User: The target is a lactoylglutathione lyase/catechol 2,3-dioxygenase related enzyme.

Target sequence: MAQNSVEESITNVKRLGHVAIRVQDVDRAKAFYIRLGMQLVWDDQDWCYLEAGPSRDGLALLGPGYKAAGPHFAFHFNKKSEVEKAHAELLESGVQVGSLHSHRDGTASFYLKDPEGNWLEMLYHPPEGIPSNQ

Starting nanobody, numbered sequentially: EVQLVESGGGLVQAGGSLRLSCAASGFLKRIIRDDWYRQAPGKQRVVVASITRYGFTSYSNSVKGRFTISRDNAKNTVYLQMNSLKPEDTAVYYCAATKFIQVGSFRPYWGQGTQVTVSS

Folding the sequences together gives this model.
């Protein structure tokens, strides 16, 4: 059986950019993933963020006290307008989506559930790309 | 807002040294990583050195052993010490700082760049 979309896409995701998982012991989980070769890039009392590879693909380890987000995976987009377009396209198709959050620091995101109830995020954060200076 | 200003570029003969500086100002509280990138003529911008807020450094293979990234937290300044320079190190060098926004969401800030030219 083919692994392609059935008919046509509702929207166009780009990159699976990070995964967030719940852990009971953040320090123990952090040490484990560092031993797998991930690099710690943010550490807080209730959670941390690690990156792997040249794409800096992310893993968030969410402790029991971290309330700002739950487990999810995220598709990263290259522009804020792409997230806004995806939000509109999903709404038009009848997919239930969360509120679109656009921040003055340049990020845009929204959450939704897949048909199995797993949370996912559509996310743009400002690109690590090359500024236009020529 | 974060502003980055590079300095220290110039013309140097092969085998020579330069030290680049990247002075940061503004709200720096959530900066998680500082990078030096370079862009040679006609090429893509590539990272050559990185330092995290926890002091972990990394280098591209092309500069490892010759370049050293460091940070002076009191001056909010990141340095790139470049030794044993080669003509292929000729590029515009950019500093970048990455700010934490939220889980999985980070924002880069860029300096304007400083030219390094290594003559034979």
């Amino acid at each position: 059986m083919a692994q392609n979309s059935v008919e046509e896409s509702i929207t166009n995701v780009k990159r699976l950019g990070h995964v967030a998982i719940r852990v009971q012991d953040v320090d123990r989980a952090k040490a484990f993933y560092i031993r797998l070769g991930m690099q710690l890039v943010w550490d807080d009392q209730d959670w941390c963020y690690l990156e792997a590879g040249p794409s800096r693909d992310g893993l968030a380890l969410l402790g029991p006290g971290y309330k700002a987000a739950g487990p999810h995976f995220a598709f990263h987009f290259n522009k804020k307008s792409e997230v806004e377009k995806a939000h509109a396209e999903l709404l038009e198709s009848g997919v239930q989506v969360g509120s679109l959050h656009s921040h003055r620091d340049g990020t845009a995101s929204f959450y939704l559930k897949d048909p199995e109830g797993n949370w996912l995020e559509m996310l743009y954060h400002p690109p690590e790309g090359i500024p236009s200076n020529q | 807002e974060v502003q980055l200003v590079e300095s220290g570029g110039g013309l140097v003969q092969a085998g020579g040294s330069l030290r680049l500086s990247c002075a940061a100002s503004g709200f720096l509280k959530r900066i998680i990583r500082d990078d030096w990138y370079r862009q040679a003529p006609g090429k893509q911008r590539v990272v050559v050195a990185s330092i995290t807020r926890y002091g972990f450094t990394s280098y591209s293979n092309s500069v490892k052993g010759r370049f050293t990234i460091s940070r002076d937290n009191a001056k909010n300044t990141v340095y790139l010490q470049m030794n044993s320079l080669k003509p292929e190190d000729t590029a515009v060098y950019y500093c970048a700082a990455t700010k934490f926004i939220q889980v999985g969401s980070f924002r880069p800030y860029w300096g304007q760049g400083t030219q390094v030219t290594v003559s034979s």

All structures and effects on binding here are computed, not measured.

The first candidate is Arg53Gly/Val103Thr/Phe106Gly. Binder Arg53 rests on target Trp42, binder Val103 on target Trp47 and Ala60, and binder Phe106 on target Tyr49. What happens?

Advisor: The predicted effect is strongly negative, so the starting design remains the reference. The model cannot place the binder reliably. Lost packing is a likely cause, though this candidate cannot separate the three mutations.

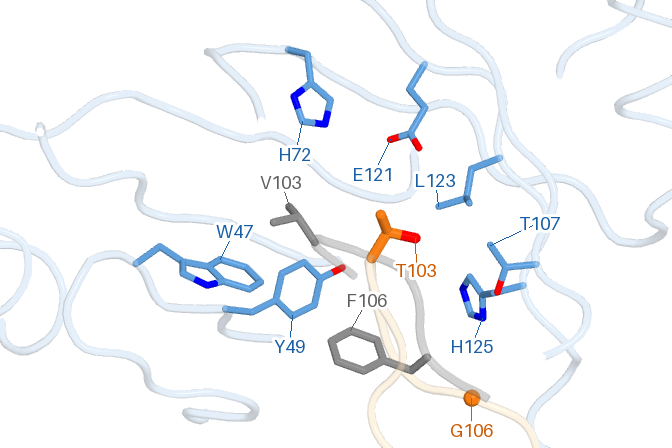
Val103Thr/Phe106Gly near target Trp47 and Tyr49, with old side chains gray, new ones orange and target residues blue. These views use one predicted model apiece and draw its polar contacts as dashes; some don't hold up in repeat predictions, and the text doesn't count them.

User: What about Phe100Val in CDR3, where phenylalanine lies against target Trp42 and Trp47?

Advisor: It is predicted to strengthen binding and becomes the reference. Valine touches both tryptophans, perhaps fitting them with less crowding. Binder Arg30 gains a salt bridge to target Asp44, while binder Trp110 leaves target Pro131.

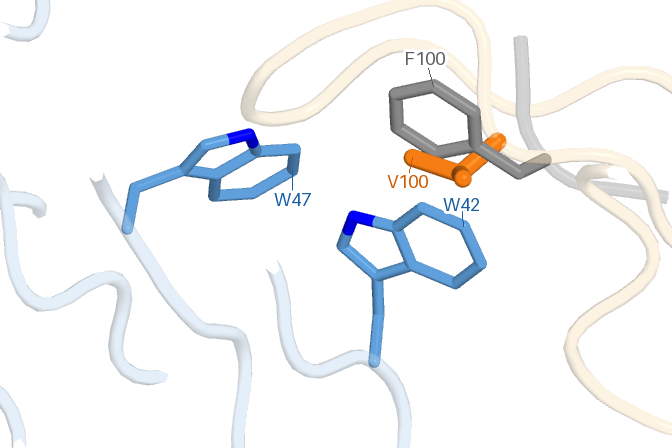
Phe100Val beside target Trp42 and Trp47.

User: And Phe106Ser? This CDR3 ring now contacts target Tyr49 and His125.

Advisor: This candidate is much less likely to bind, by the model, and no dependable bound structure emerges. A small, polar serine probably cannot replace the ring's packing against those aromatic residues.

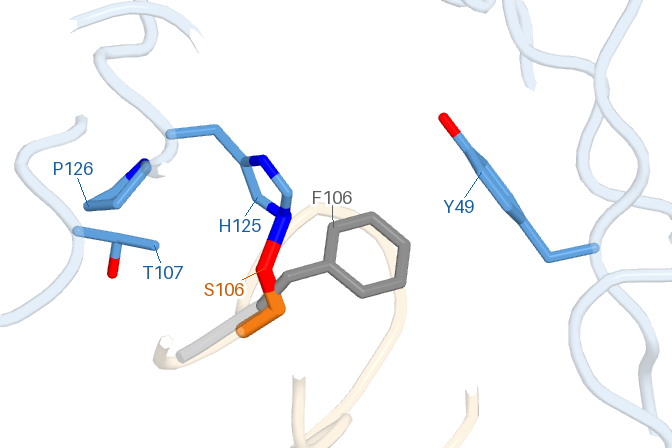
Phe106Ser near target Tyr49 and His125.

User: CDR1's Ile32 sits against target Val41 and Trp42. What does Ile32Val do?

Advisor: Predicted binding is essentially unchanged, and the reference stays. Valine keeps both contacts, suggesting that isoleucine's extra carbon adds little.

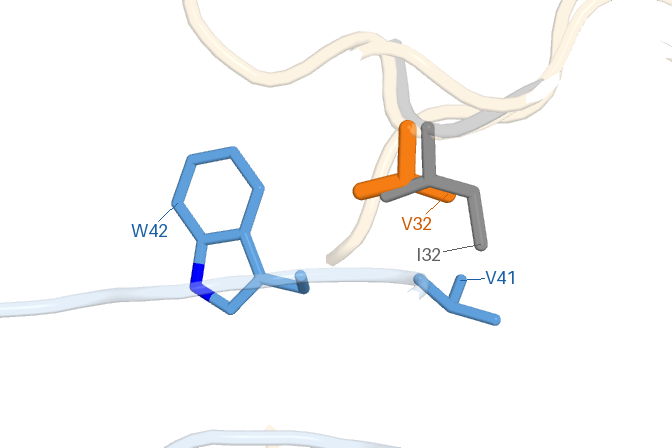
Ile32Val beside target Val41 and Trp42.

User: Ser105 in CDR3 has no consistent partner on the target. How does Ser105His fare?

Advisor: The predicted effect is positive, making this the reference. Histidine hydrogen-bonds to target Glu121 and packs against it and Leu123. Its longer reach and polar ring probably explain the gain. Elsewhere, binder Thr52 meets target Gln39, while binder Arg30 and Val103 lose target Asp44 and Ala60, respectively.

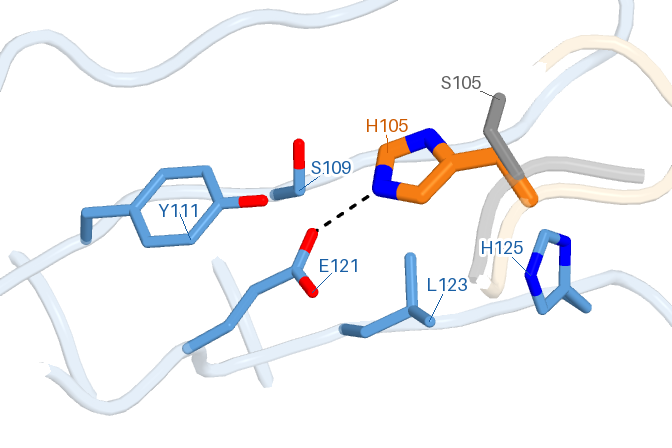
Ser105His near target Glu121 and Leu123.

User: What about Asp35Tyr/Arg53Phe/Tyr54Gly? CDR1's Asp35 forms a salt bridge with target Arg56. In CDR2, Arg53 contacts target Trp42, while Tyr54 covers target Leu40 and Val41 and hydrogen-bonds to the target's Asp43 backbone.

Advisor: Together they are predicted to weaken binding greatly. The binder shifts, its Tyr35 meets target Pro127, and its Phe53 and Gly54 only graze the surface. Binder His105 also loses its hydrogen bond. Removing a charge pair and CDR2's packing probably outweighs the contacts gained elsewhere, but no single mutation can be blamed.

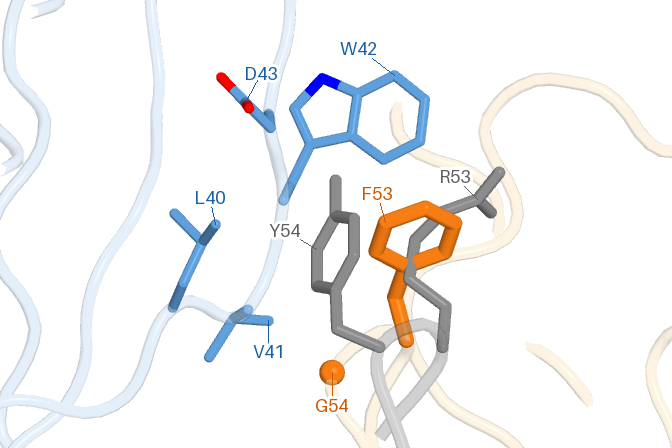
Arg53Phe/Tyr54Gly near target Leu40, Val41, Trp42 and Asp43.

User: And Lys29Tyr/Ile32Val/Tyr109Thr? Binder Lys29 brushes target Trp42, binder Ile32 contacts target Val41 and Trp42, and binder Tyr109 has no lasting contact.

Advisor: The predicted effect is neutral, so none is kept. Tyr29 settles against target Trp42, Val32 retains isoleucine's partners, and Thr109 stays unengaged. Binder Thr52 loses target Gln39, possibly offsetting the new packing.

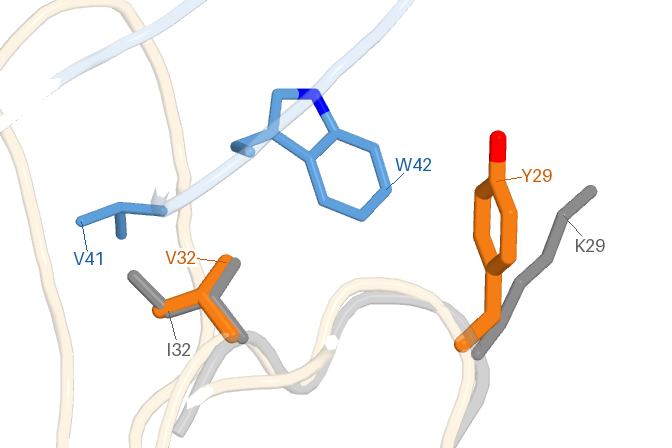
Lys29Tyr/Ile32Val beside target Val41 and Trp42.

User: In the reference, CDR2's Thr52 touches target Gln39. What comes of Thr52Met?

Advisor: The candidate is less likely to bind, by the model. Methionine contacts target Val41 instead, and binder Arg33 loses its salt bridge to target Glu51. The longer side chain may disturb that pairing.

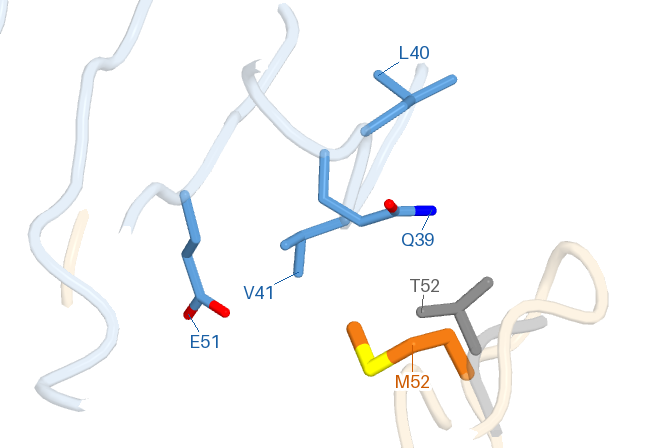
Thr52Met near target Gln39, Val41 and Glu51.

User: CDR1's Arg33 pairs with target Glu51 but also lies against the like-charged target Arg56. What does Arg33Gln do?

Advisor: It is predicted to weaken binding. Glutamine hydrogen-bonds to target Arg56, but the salt bridge is gone and the binder shifts, separating its Asp35 and Ser50 from that arginine. Binder Arg33 seems to hold this polar network in place despite the nearby positive charge.

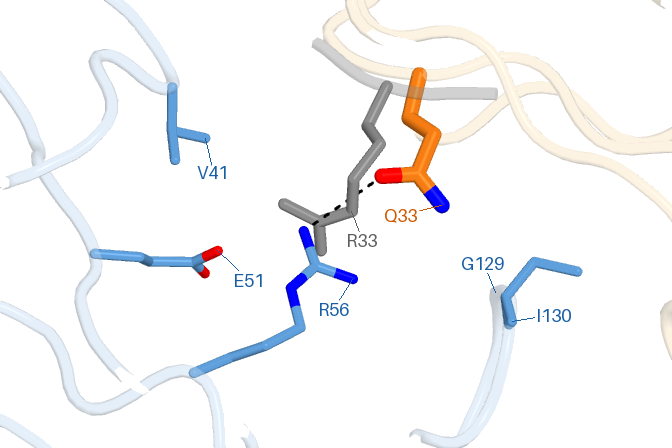
Arg33Gln near target Glu51 and Arg56.

User: What about Val103Tyr? This CDR3 valine now nestles among target Trp47, Leu62 and Tyr66.

Advisor: The predicted effect is negative, and large. Tyrosine keeps those partners, adds target Ala20, Ala60 and Ala69, and hydrogen-bonds to target His72. However, binder His105 loses target Leu123, and binder Arg107 loses target Asp105. The ring may be too bulky to fit without displacing the loop, so more contacts need not help.

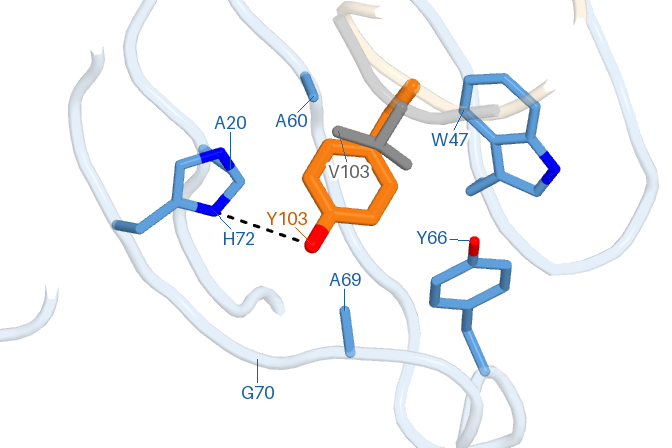
Val103Tyr among target Trp47, Tyr66 and His72.

User: CDR3's Arg107 leans on target Asp105. How does Arg107Tyr compare?

Advisor: It is about as likely to bind, by the model, and is not kept. Tyrosine touches target Asp105 and Pro126, suggesting that positive charge is not essential here.

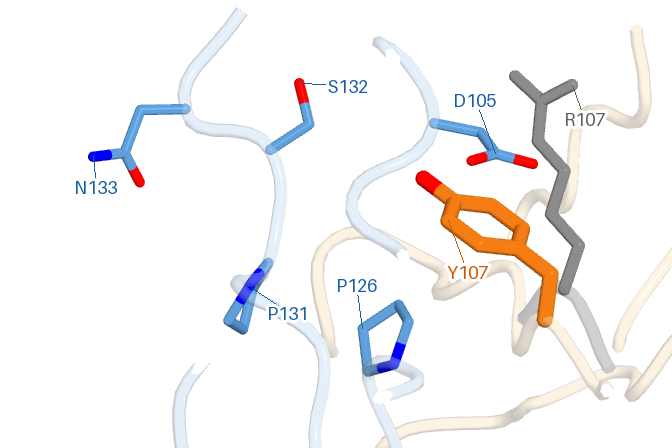
Arg107Tyr near target Asp105 and Pro126.

User: And Val103Leu, at the valine contacting target Trp47, Leu62 and Tyr66?

Advisor: Predicted binding hardly changes, so valine stays. Leucine trades target Leu62 for Ala60, while target Glu128 pairs with binder Arg33 but approaches the like-charged binder Asp35. The pocket apparently tolerates a modestly larger aliphatic side chain without rewarding it.

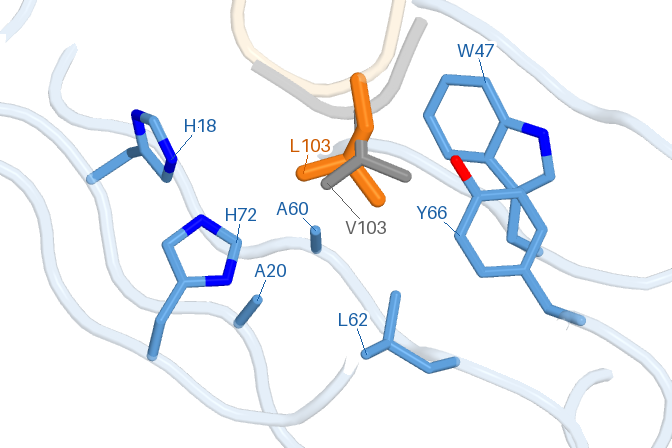
Val103Leu among target Trp47, Ala60, Leu62 and Tyr66.

User: What does Asp35Glu do, given the aspartate's salt bridge to target Arg56?

Advisor: This candidate is more likely to bind, by the model, and becomes the reference. Glutamate keeps the bridge, and its extra length may improve the geometry. Binder Pro108 also gains target Pro127, while binder Thr52 leaves target Gln39.

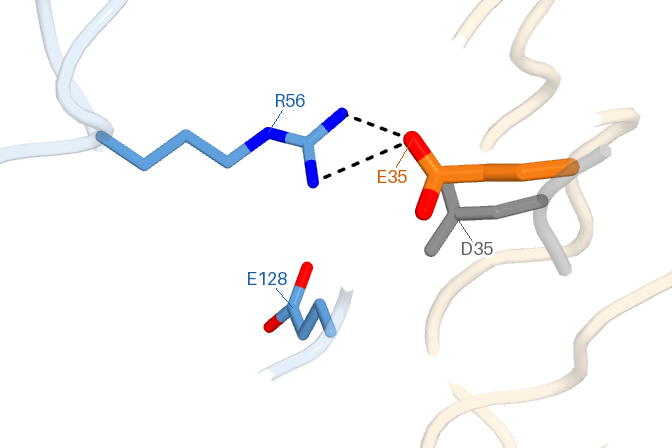
Asp35Glu near target Arg56 and Glu128.

User: How does Ile32Val behave in this reference, where isoleucine still touches target Val41 and Trp42?

Advisor: The predicted effect is again neutral, and isoleucine stays. Valine seems to cover the same patch adequately, though binder Pro108 loses target Pro127.

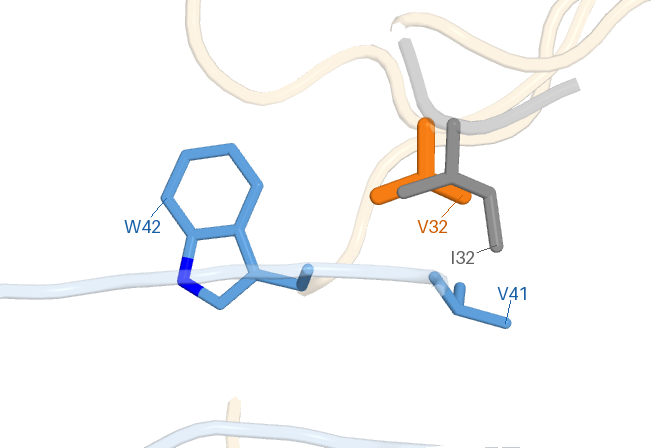
Ile32Val with target Val41 and Trp42.

User: CDR3's Gln102 only skims target Trp47. What about Gln102Gly?

Advisor: Predicted binding holds level, leaving the reference as it is. Glycine makes similarly faint contact, so the side chain probably contributes little. Binder Arg30 regains target Asp44, while binder Arg107 loses target Asp105.

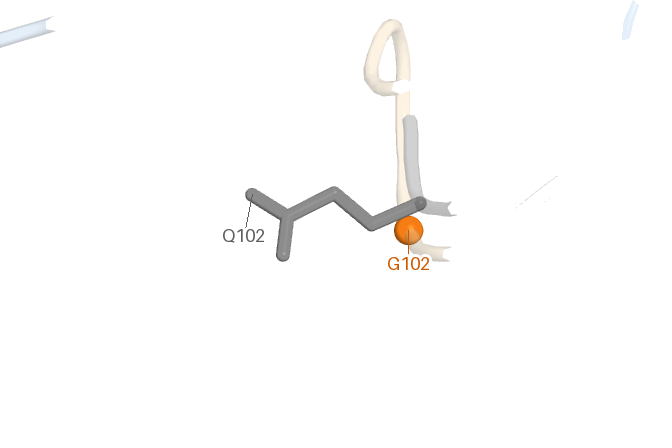
Gln102Gly, with no target residue close enough to be drawn.

User: And Ile32Val/Gln102Gly/Arg107Asn? Binder Ile32 contacts target Val41 and Trp42, binder Gln102 grazes target Trp47, and binder Arg107 touches target Asp105.

Advisor: The combination is predicted to strengthen binding and becomes the reference. Val32 and Gly102 keep their predecessors' contacts, while Asn107 lightly brushes target Gly106, Thr107 and Pro126. These contacts do not explain the gain. The first two mutations are neutral separately, but Arg107Asn never appears alone, so either it or the combination could be responsible.

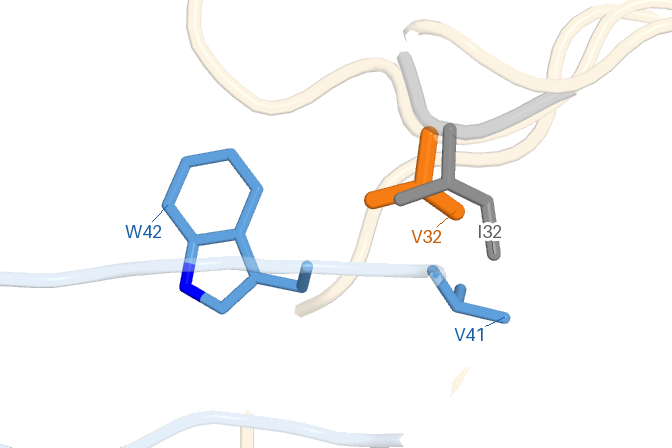
Ile32Val next to target Val41 and Trp42.

User: Which design is best overall?

Advisor: The one carrying Ile32Val/Asp35Glu/Phe100Val/Gln102Gly/Ser105His/Arg107Asn. Its interface is modelled confidently, and it is predicted to be far more likely to bind than the start.

Its sequence: EVQLVESGGGLVQAGGSLRLSCAASGFLKRIVRDEWYRQAPGKQRVVVASITRYGFTSYSNSVKGRFTISRDNAKNTVYLQMNSLKPEDTAVYYCAATKVIGVGHFNPYWGQGTQVTVSS

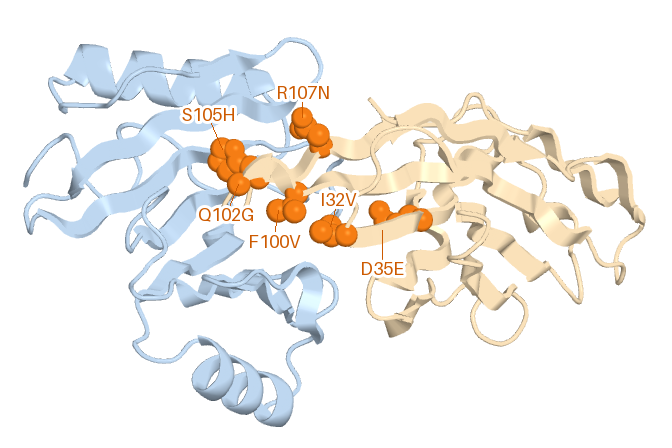
The whole final complex, with the target pale blue, the binder pale orange and side chains that differ from the start as orange spheres.

User: What does this target want from a binder?

Advisor: The predictions favor a CDR3 whose side chains are sized to an aromatic surface. That means valine at binder position 100 against target Trp42, valine or leucine at 103 beside target Trp47 and Tyr66, histidine at 105 bonding to target Glu121, and phenylalanine at 106 against target Tyr49 and His125.

They also favor complementary charges in CDR1, with arginine at 33 facing target Glu51 and an acid, preferably glutamate, at 35 facing target Arg56. Isoleucine or valine at binder position 32 suits target Val41 and Trp42. Binder Tyr54 covers the same strand, although its contribution is never isolated.

The predictions argue against giving the binder serine at 106, tyrosine at 103, methionine at 52 or glutamine at 33, and against removing its position 35 salt bridge together with its CDR2 packing.